Recognition of a RelE/StbE Family Toxin by a Designed Nanobody

The target was an mRNA interferase toxin of the RelE/StbE family, from a type II toxin-antitoxin system in the Patescibacteria group. The sequence used may represent one domain of the protein.

Target sequence: MKILYQNSFKKSYKKRFFNNKRLINIISLRIQQFNINPNDIQLRTHTLSGAKKGLRSLSVTGDIRIIFYYDQNDNAVFIDIGTHNQVY

Starting nanobody sequence: QWQLVESGGGLVQAGGSLRLSCTASGFSIEGKIMAWYRQTAGNEREWVAFIYDEANPLYAKSVKGRFTISRDNAKNTVYLQMNSLKPEDTAVYYCATVRMSDKFELEPDYWGQGTPVTVSS

Predicted structure:
Amino acid sequence: MKILYQNSFKKSYKKRFFNNKRLINIISLRIQQFNINPNDIQLRTHTLSGAKKGLRSLSVTGDIRIIFYYDQNDNAVFIDIGTHNQVY
Amino acid sequence: QWQLVESGGGLVQAGGSLRLSCTASGFSIEGKIMAWYRQTAGNEREWVAFIYDEANPLYAKSVKGRFTISRDNAKNTVYLQMNSLKPEDTAVYYCATVRMSDKFELEPDYWGQGTPVTVSS
């Protein structure tokens, strides 16, 4: 499995977290944790419903989530990152 | 001058324990991701554990449940408690600082000199 970062994810990451060194470090560790085992219980990975059906969410810390989906080649495509209110 | 100095390595029988220490000088480890890597004979250095704070340690699969990384920012020191040691844990252990790259990958930034660990059967 590979992780692919869409431009939307990169834009949200820069806009929301650029100057927060603590959160950047936590985000980096959660991405590494996902890379090791995407089903790790600490990530609380789950499918989304409604307008976001077909997408999934993983927990970074507190209220911060990464929104992603799996493509046809089983790559995890990261599309957004932010607080619950920002990404839902 | 920045340095990372590892200590606590040595010879131990399988099933035994060792505690490695890594003390930084010339800079503060506070606010940095710290890591342990190891290098077995004939292989590249491989990741063992990452720590930013006590709530977020990560471990390689081969050591999870046996090794514990910790830090003491007041002493500018990182530790690796290694329990239930196996002969395959024989390696030179390196302390490192780590940062996230522009490609969202964790990469080592500064390296220590290494401390050898030998686990006999």
């Amino acid at each position: 499995m590979k992780i692919l970062y869409q431009n939307s994810f990169k834009k949200s990451y820069k806009k929301r977290f650029f100057n927060n060194k603590r959160l950047i470090n936590i985000i980096s560790l959660r991405i590494q944790q996902f890379n090791i085992n995407p089903n790790d219980i600490q990530l609380r990975t789950h499918t989304l419903s409604g307008a976001k059906k077909g997408l999934r969410s993983l927990s970074v810390t507190g209220d911060i989530r990464i929104i992603f989906y799996y493509d046809q080649n089983d790559n995890a495509v990261f599309i957004d990152i932010g607080t619950h209110n920002q990404v839902y | 001058q920045w340095q990372l100095v590892e200590s606590g390595g040595g010879l131990v029988q399988a099933g035994g324990s060792l505690r490695l220490s890594c003390t930084a000088s010339g800079f503060s480890i506070e606010g940095k991701i710290m890591a342990w890597y190891r290098q077995t004979a004939g292989n590249e250095r491989e990741w063992v554990a990452f720590i930013y704070d006590e709530a977020n340690p990560l471990y390689a699969k081969s050591v999870k449940g046996r090794f514990t990384i910790s830090r003491d920012n007041a002493k500018n020191t990182v530790y690796l408690q290694m329990n239930s040691l196996k002969p395959e844990d024989t390696a030179v252990y390196y302390c490192a600082t780590v940062r996230m790259s522009d490609k969202f990958e964790l990469e080592p930034d500064y390296w220590g000199q290494g401390t050898p660990v030998t686990v006999s059967s």

The site was largely helical, comprising target residues from R22 to I36 together with F9, K10 and Y13, plus Y5 on a strand and D40 in a loop. The nanobody met it with all three complementarity-determining regions (CDRs) and framework residue W47. Residues are numbered sequentially along each chain, without an antibody numbering scheme. All structures and outcomes here are a model's predictions, plausible but untested by experiment.

Step 1. The substitution Y52L, in CDR2, scored above the starting design and became the current lead. Tyrosine had rested against target residues R22, N25, I26 and L29, and leucine kept the last three. Target R22 now formed a salt bridge with binder D53, while binder L58 lost contact with target L29. The smaller side chain may have left room for the charges to pair.

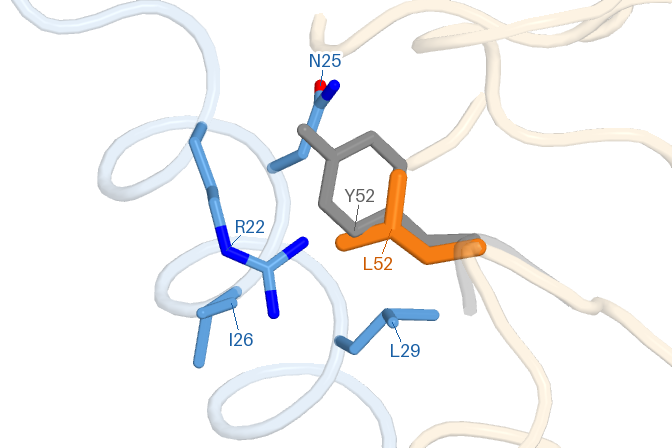
Y52L beside target R22, N25, I26 and L29, with the old side chain in gray, the new one in orange and target residues in blue. Throughout, dashed lines are the polar contacts of just the one model drawn; the text goes by what most predictions agree on, which may be fewer bonds.

Step 2. With L58I, also in CDR2, predicted affinity fell, and leucine was retained. Isoleucine still touched target Q32 and Q33 but exchanged I36 for L29. Branching closer to the backbone probably suited the surface toward I36 less well.

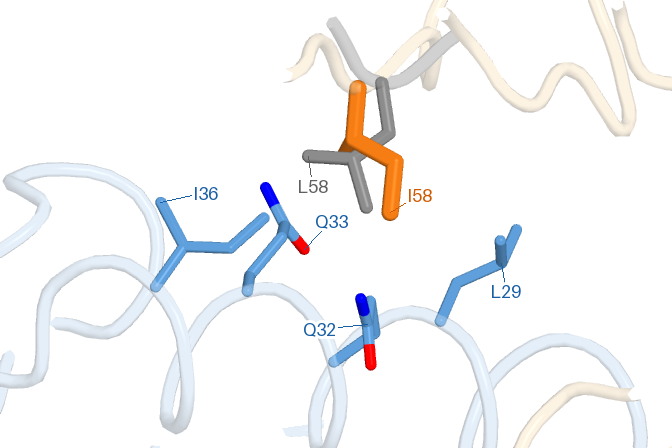
L58I with target L29, Q32, Q33 and I36.

Step 3. F104W, in CDR3, was predicted to be harmful and was dropped. Phenylalanine lay among target Y5, F9, Y13 and I31, a largely aromatic patch. Tryptophan kept all four and added K10, so the contacts alone did not explain the decline. The larger ring may have fitted less comfortably.

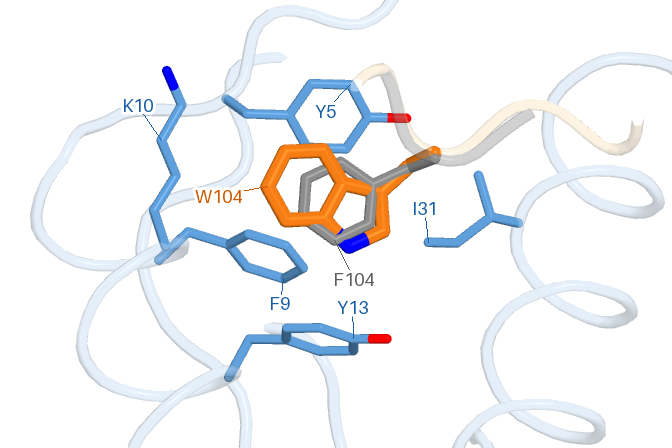
F104W among target Y5, F9, K10, Y13 and I31.

Step 4. The CDR2 variant D53Y scored far below the current lead and was set aside. Aspartate had formed a salt bridge with target R22, which tyrosine only grazed. The hydrogen bond from binder N56 to target R30 also disappeared, as did the contact between binder F104 and target I31. Loss of the charge pair was a likely cause, although the added bulk could have contributed.

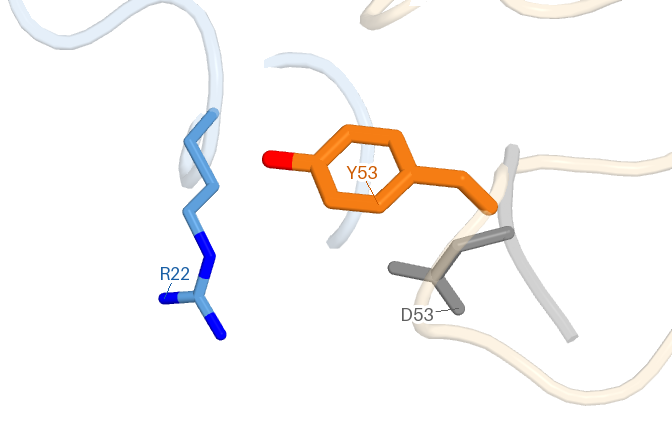
D53Y next to target R22.

Step 5. K103G, in CDR3, left predicted affinity about the same, and the current lead stood. Lysine and glycine each made only glancing contact with target Y5, suggesting that the side chain contributed little.

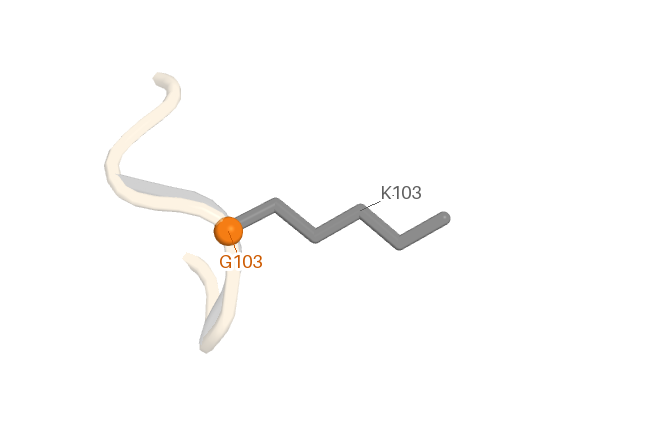
K103G, with no target residue near enough to show.

Step 6. Reversing the charge with K103E was predicted to be harmless but brought no gain, so lysine stayed. Glutamate, like lysine, merely brushed target Y5. The position appeared indifferent to charge as well as to side-chain removal.

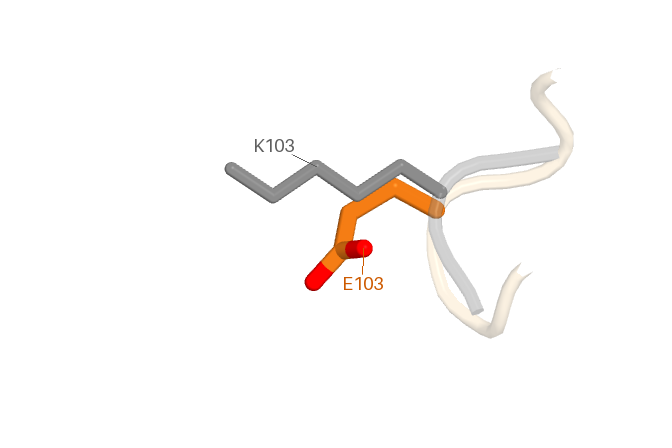
K103E, with no target residue in close range.

Step 7. G31D, in CDR1, scored about level with the current lead and was not adopted. The backbone hydrogen bond to target N25 persisted, and aspartate added packing and a salt bridge with target K21. A charge pair may earn back little more than the cost of displacing water, which could explain why this one brought no benefit.

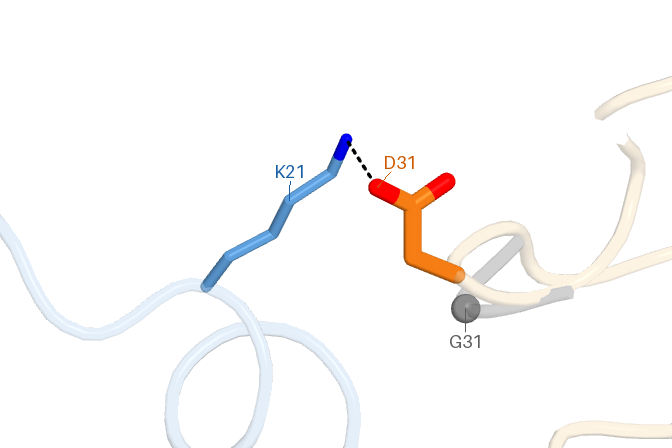
G31D beside target K21.

Step 8. L106Q, in CDR3, was expected to reduce affinity and was rejected. Leucine had lain against target S28, L29 and Q32. Glutamine kept the Q32 contact and formed hydrogen bonds with S28, including its backbone, but lost L29. The polar bonds apparently failed to replace the nonpolar packing.

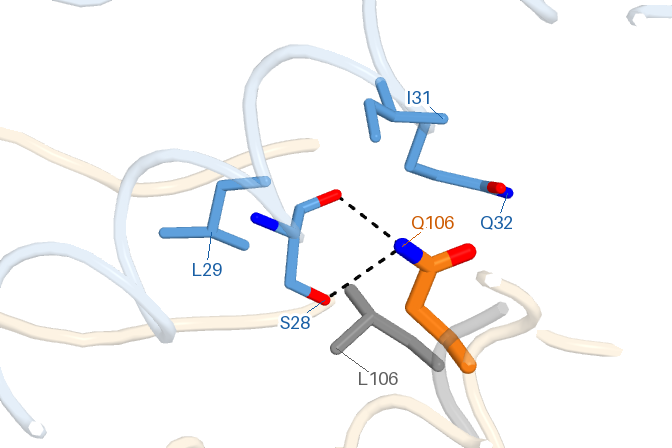
L106Q with target S28, L29, I31 and Q32.

Step 9. The substitution L106V scored below the current lead, and leucine remained. The shorter valine touched target S28 and Q32 but not L29, and a new salt bridge between binder K64 and target D40 did not compensate. Together with step 8, this suggested a need for both nonpolar character and enough length.

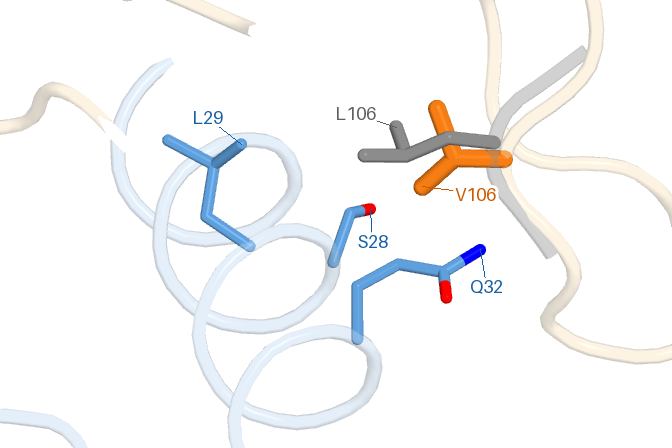
L106V with target S28, L29 and Q32.

Step 10. N56H in CDR2 and E105K in CDR3 were made together, and predicted affinity rose. Both entered the current lead. Position 56 traded a hydrogen bond to target R30 for packing against target I26, while position 105 had no persistent target contact before or after. The gain could not be assigned to either substitution alone.

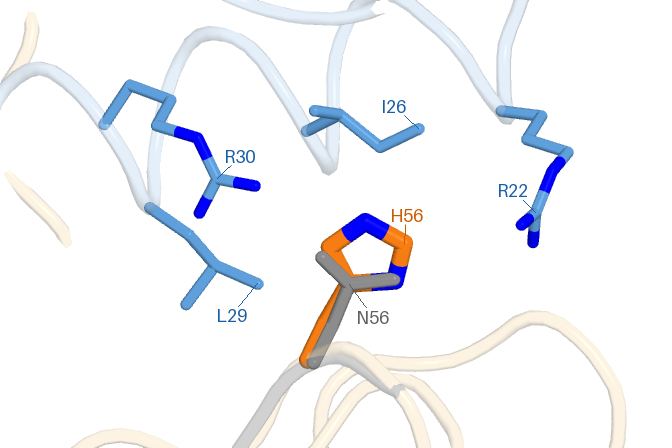
N56H near target R22, I26, L29 and R30.

Step 11. I33M, in CDR1, was predicted to be harmful and was not kept. Both side chains contacted target N25 and L29, but with methionine, binder L52 lost its contact with L29 and binder L58 gained one. The longer, more flexible chain may have unsettled the packing around this target leucine.

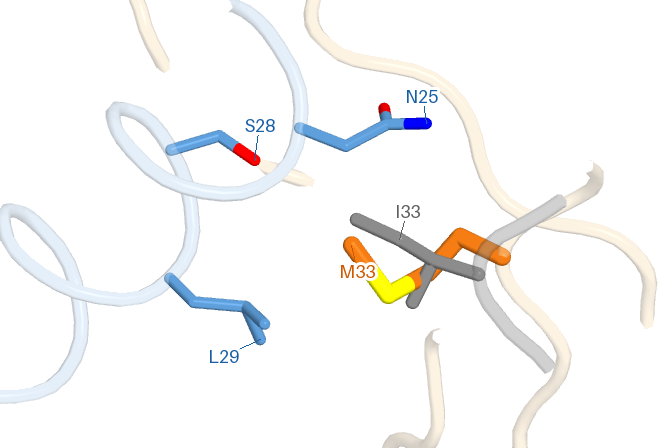
I33M beside target N25, S28 and L29.

Step 12. With D53N, in CDR2, predicted affinity fell sharply, and aspartate was retained. Asparagine lost the salt bridge to target R22 and found no lasting partner. Binder F50 lost target L29, binder H56 lost target I26, and binder L58 shifted from target I36 to L29. Because asparagine is close to aspartate in size, the missing charge was the likeliest explanation common to this step and step 4.

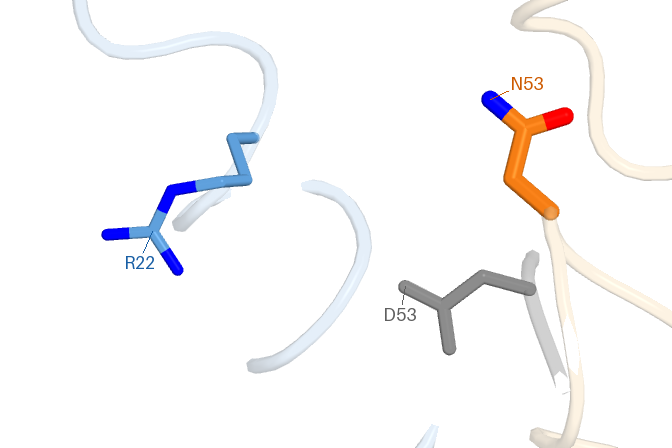
D53N next to target R22.

Step 13. M100F, in CDR3, was expected to enhance affinity and was carried forward. Phenylalanine preserved methionine's contacts with target Y13 and S28 and added I24 and I31, although binder F104 gave up its own contact with I31. The rigid ring probably filled the nonpolar space beside Y13 more completely.

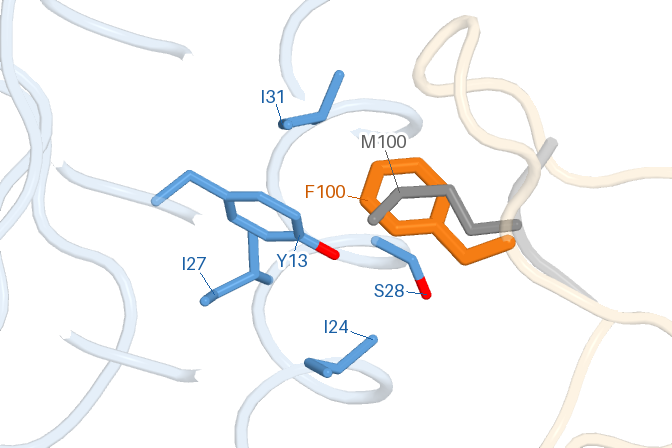
M100F among target Y13, I24, I27, S28 and I31.

Step 14. The CDR2 variant H56Q scored below the current lead and was discarded. Histidine had rested on target I26, whereas glutamine only skimmed target Q42. Binder D53 also lost its salt bridge to target R22, which paired and packed with binder E54 instead. The new pairing apparently did not make up for what was lost.

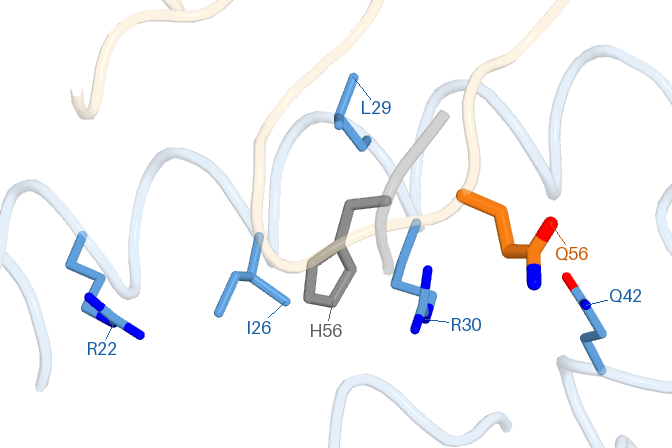
H56Q with target R22, I26, L29, R30 and Q42.

Step 15. H56N restored the starting residue and left predicted affinity essentially unchanged, so histidine stayed. In place of the contact with target I26, asparagine touched target L29 and hydrogen-bonded to R30. The two arrangements seemed comparable, which cast doubt on histidine as the source of the gain in step 10, although the current lead had since acquired F100.

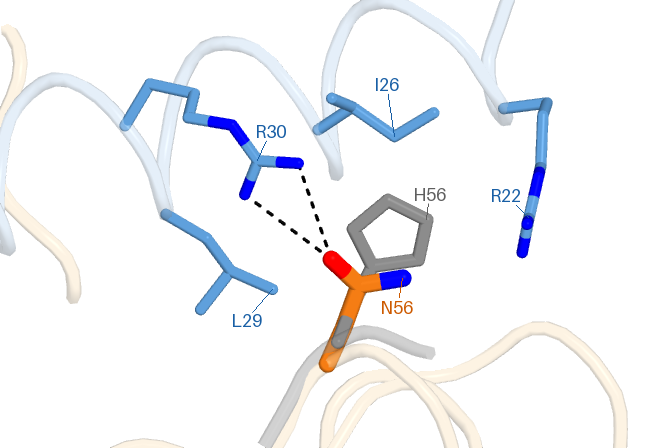
H56N near target R22, I26, L29 and R30.

Step 16. G31N, in CDR1, was predicted to be neither helpful nor harmful, and glycine was kept. The backbone hydrogen bond to target N25 survived, and elsewhere binder K61 gained a contact with target I36. Reliance on the backbone would explain why glycine, aspartate and asparagine fared alike.

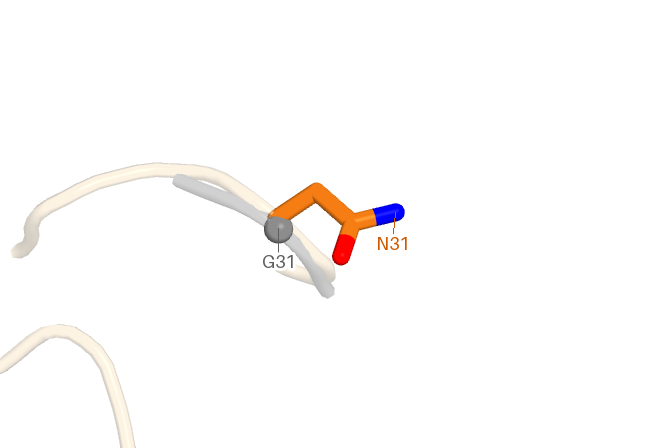
G31N, with no target residue drawn.

Step 17. A55K, in CDR2, scored on a par with the current lead and was not taken up. Neither alanine nor lysine held a consistent target contact, which probably explained the tolerance. Binder F100 lost its contact with target I31 at no evident cost.

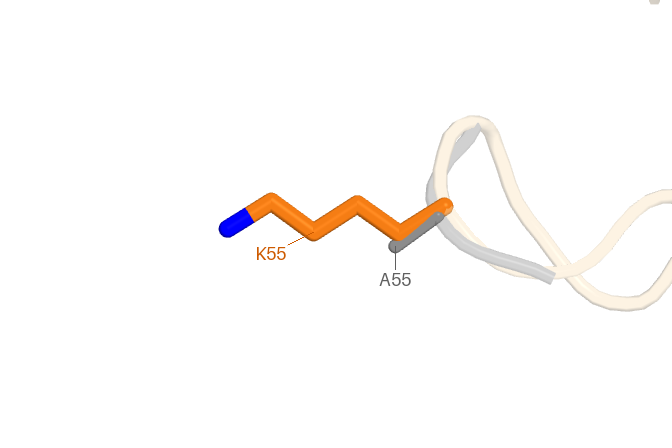
A55K, with no target residue close enough to appear.

The best design overall was that of step 13, carrying Y52L, N56H, M100F and E105K. It scored far above the starting design, and its interface was predicted with moderate confidence.

Final nanobody sequence: QWQLVESGGGLVQAGGSLRLSCTASGFSIEGKIMAWYRQTAGNEREWVAFILDEAHPLYAKSVKGRFTISRDNAKNTVYLQMNSLKPEDTAVYYCATVRFSDKFKLEPDYWGQGTPVTVSS

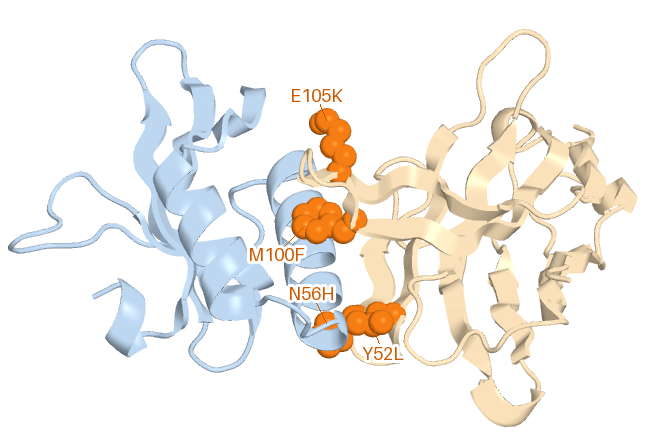
The final complex, with the target in pale blue, the nanobody in pale orange and the side chains that differ from the start as orange spheres.

Against this target, the predictions favored closely fitted nonpolar side chains along the helical face, together with an aspartate at binder position 53 to pair with target R22. Around target N25 and L29, they preferred isoleucine to methionine at binder position 33 and leucine to tyrosine at 52. Leucines at 58 and 106 suited the surface around target Q32, alongside binder W47 and F50, which were never varied. Phenylalanines at 100 and 104 were preferred for the patch around target Y13. Position 56 accepted histidine or asparagine, and positions 31, 55 and 103 tolerated everything tried.

The predictions weighed most heavily against replacing binder D53 with an uncharged residue. They also disfavored tryptophan at 104, isoleucine at 58, valine at 106, and glutamine at 56 or 106. An added hydrogen bond or salt bridge was not in itself enough to raise predicted affinity.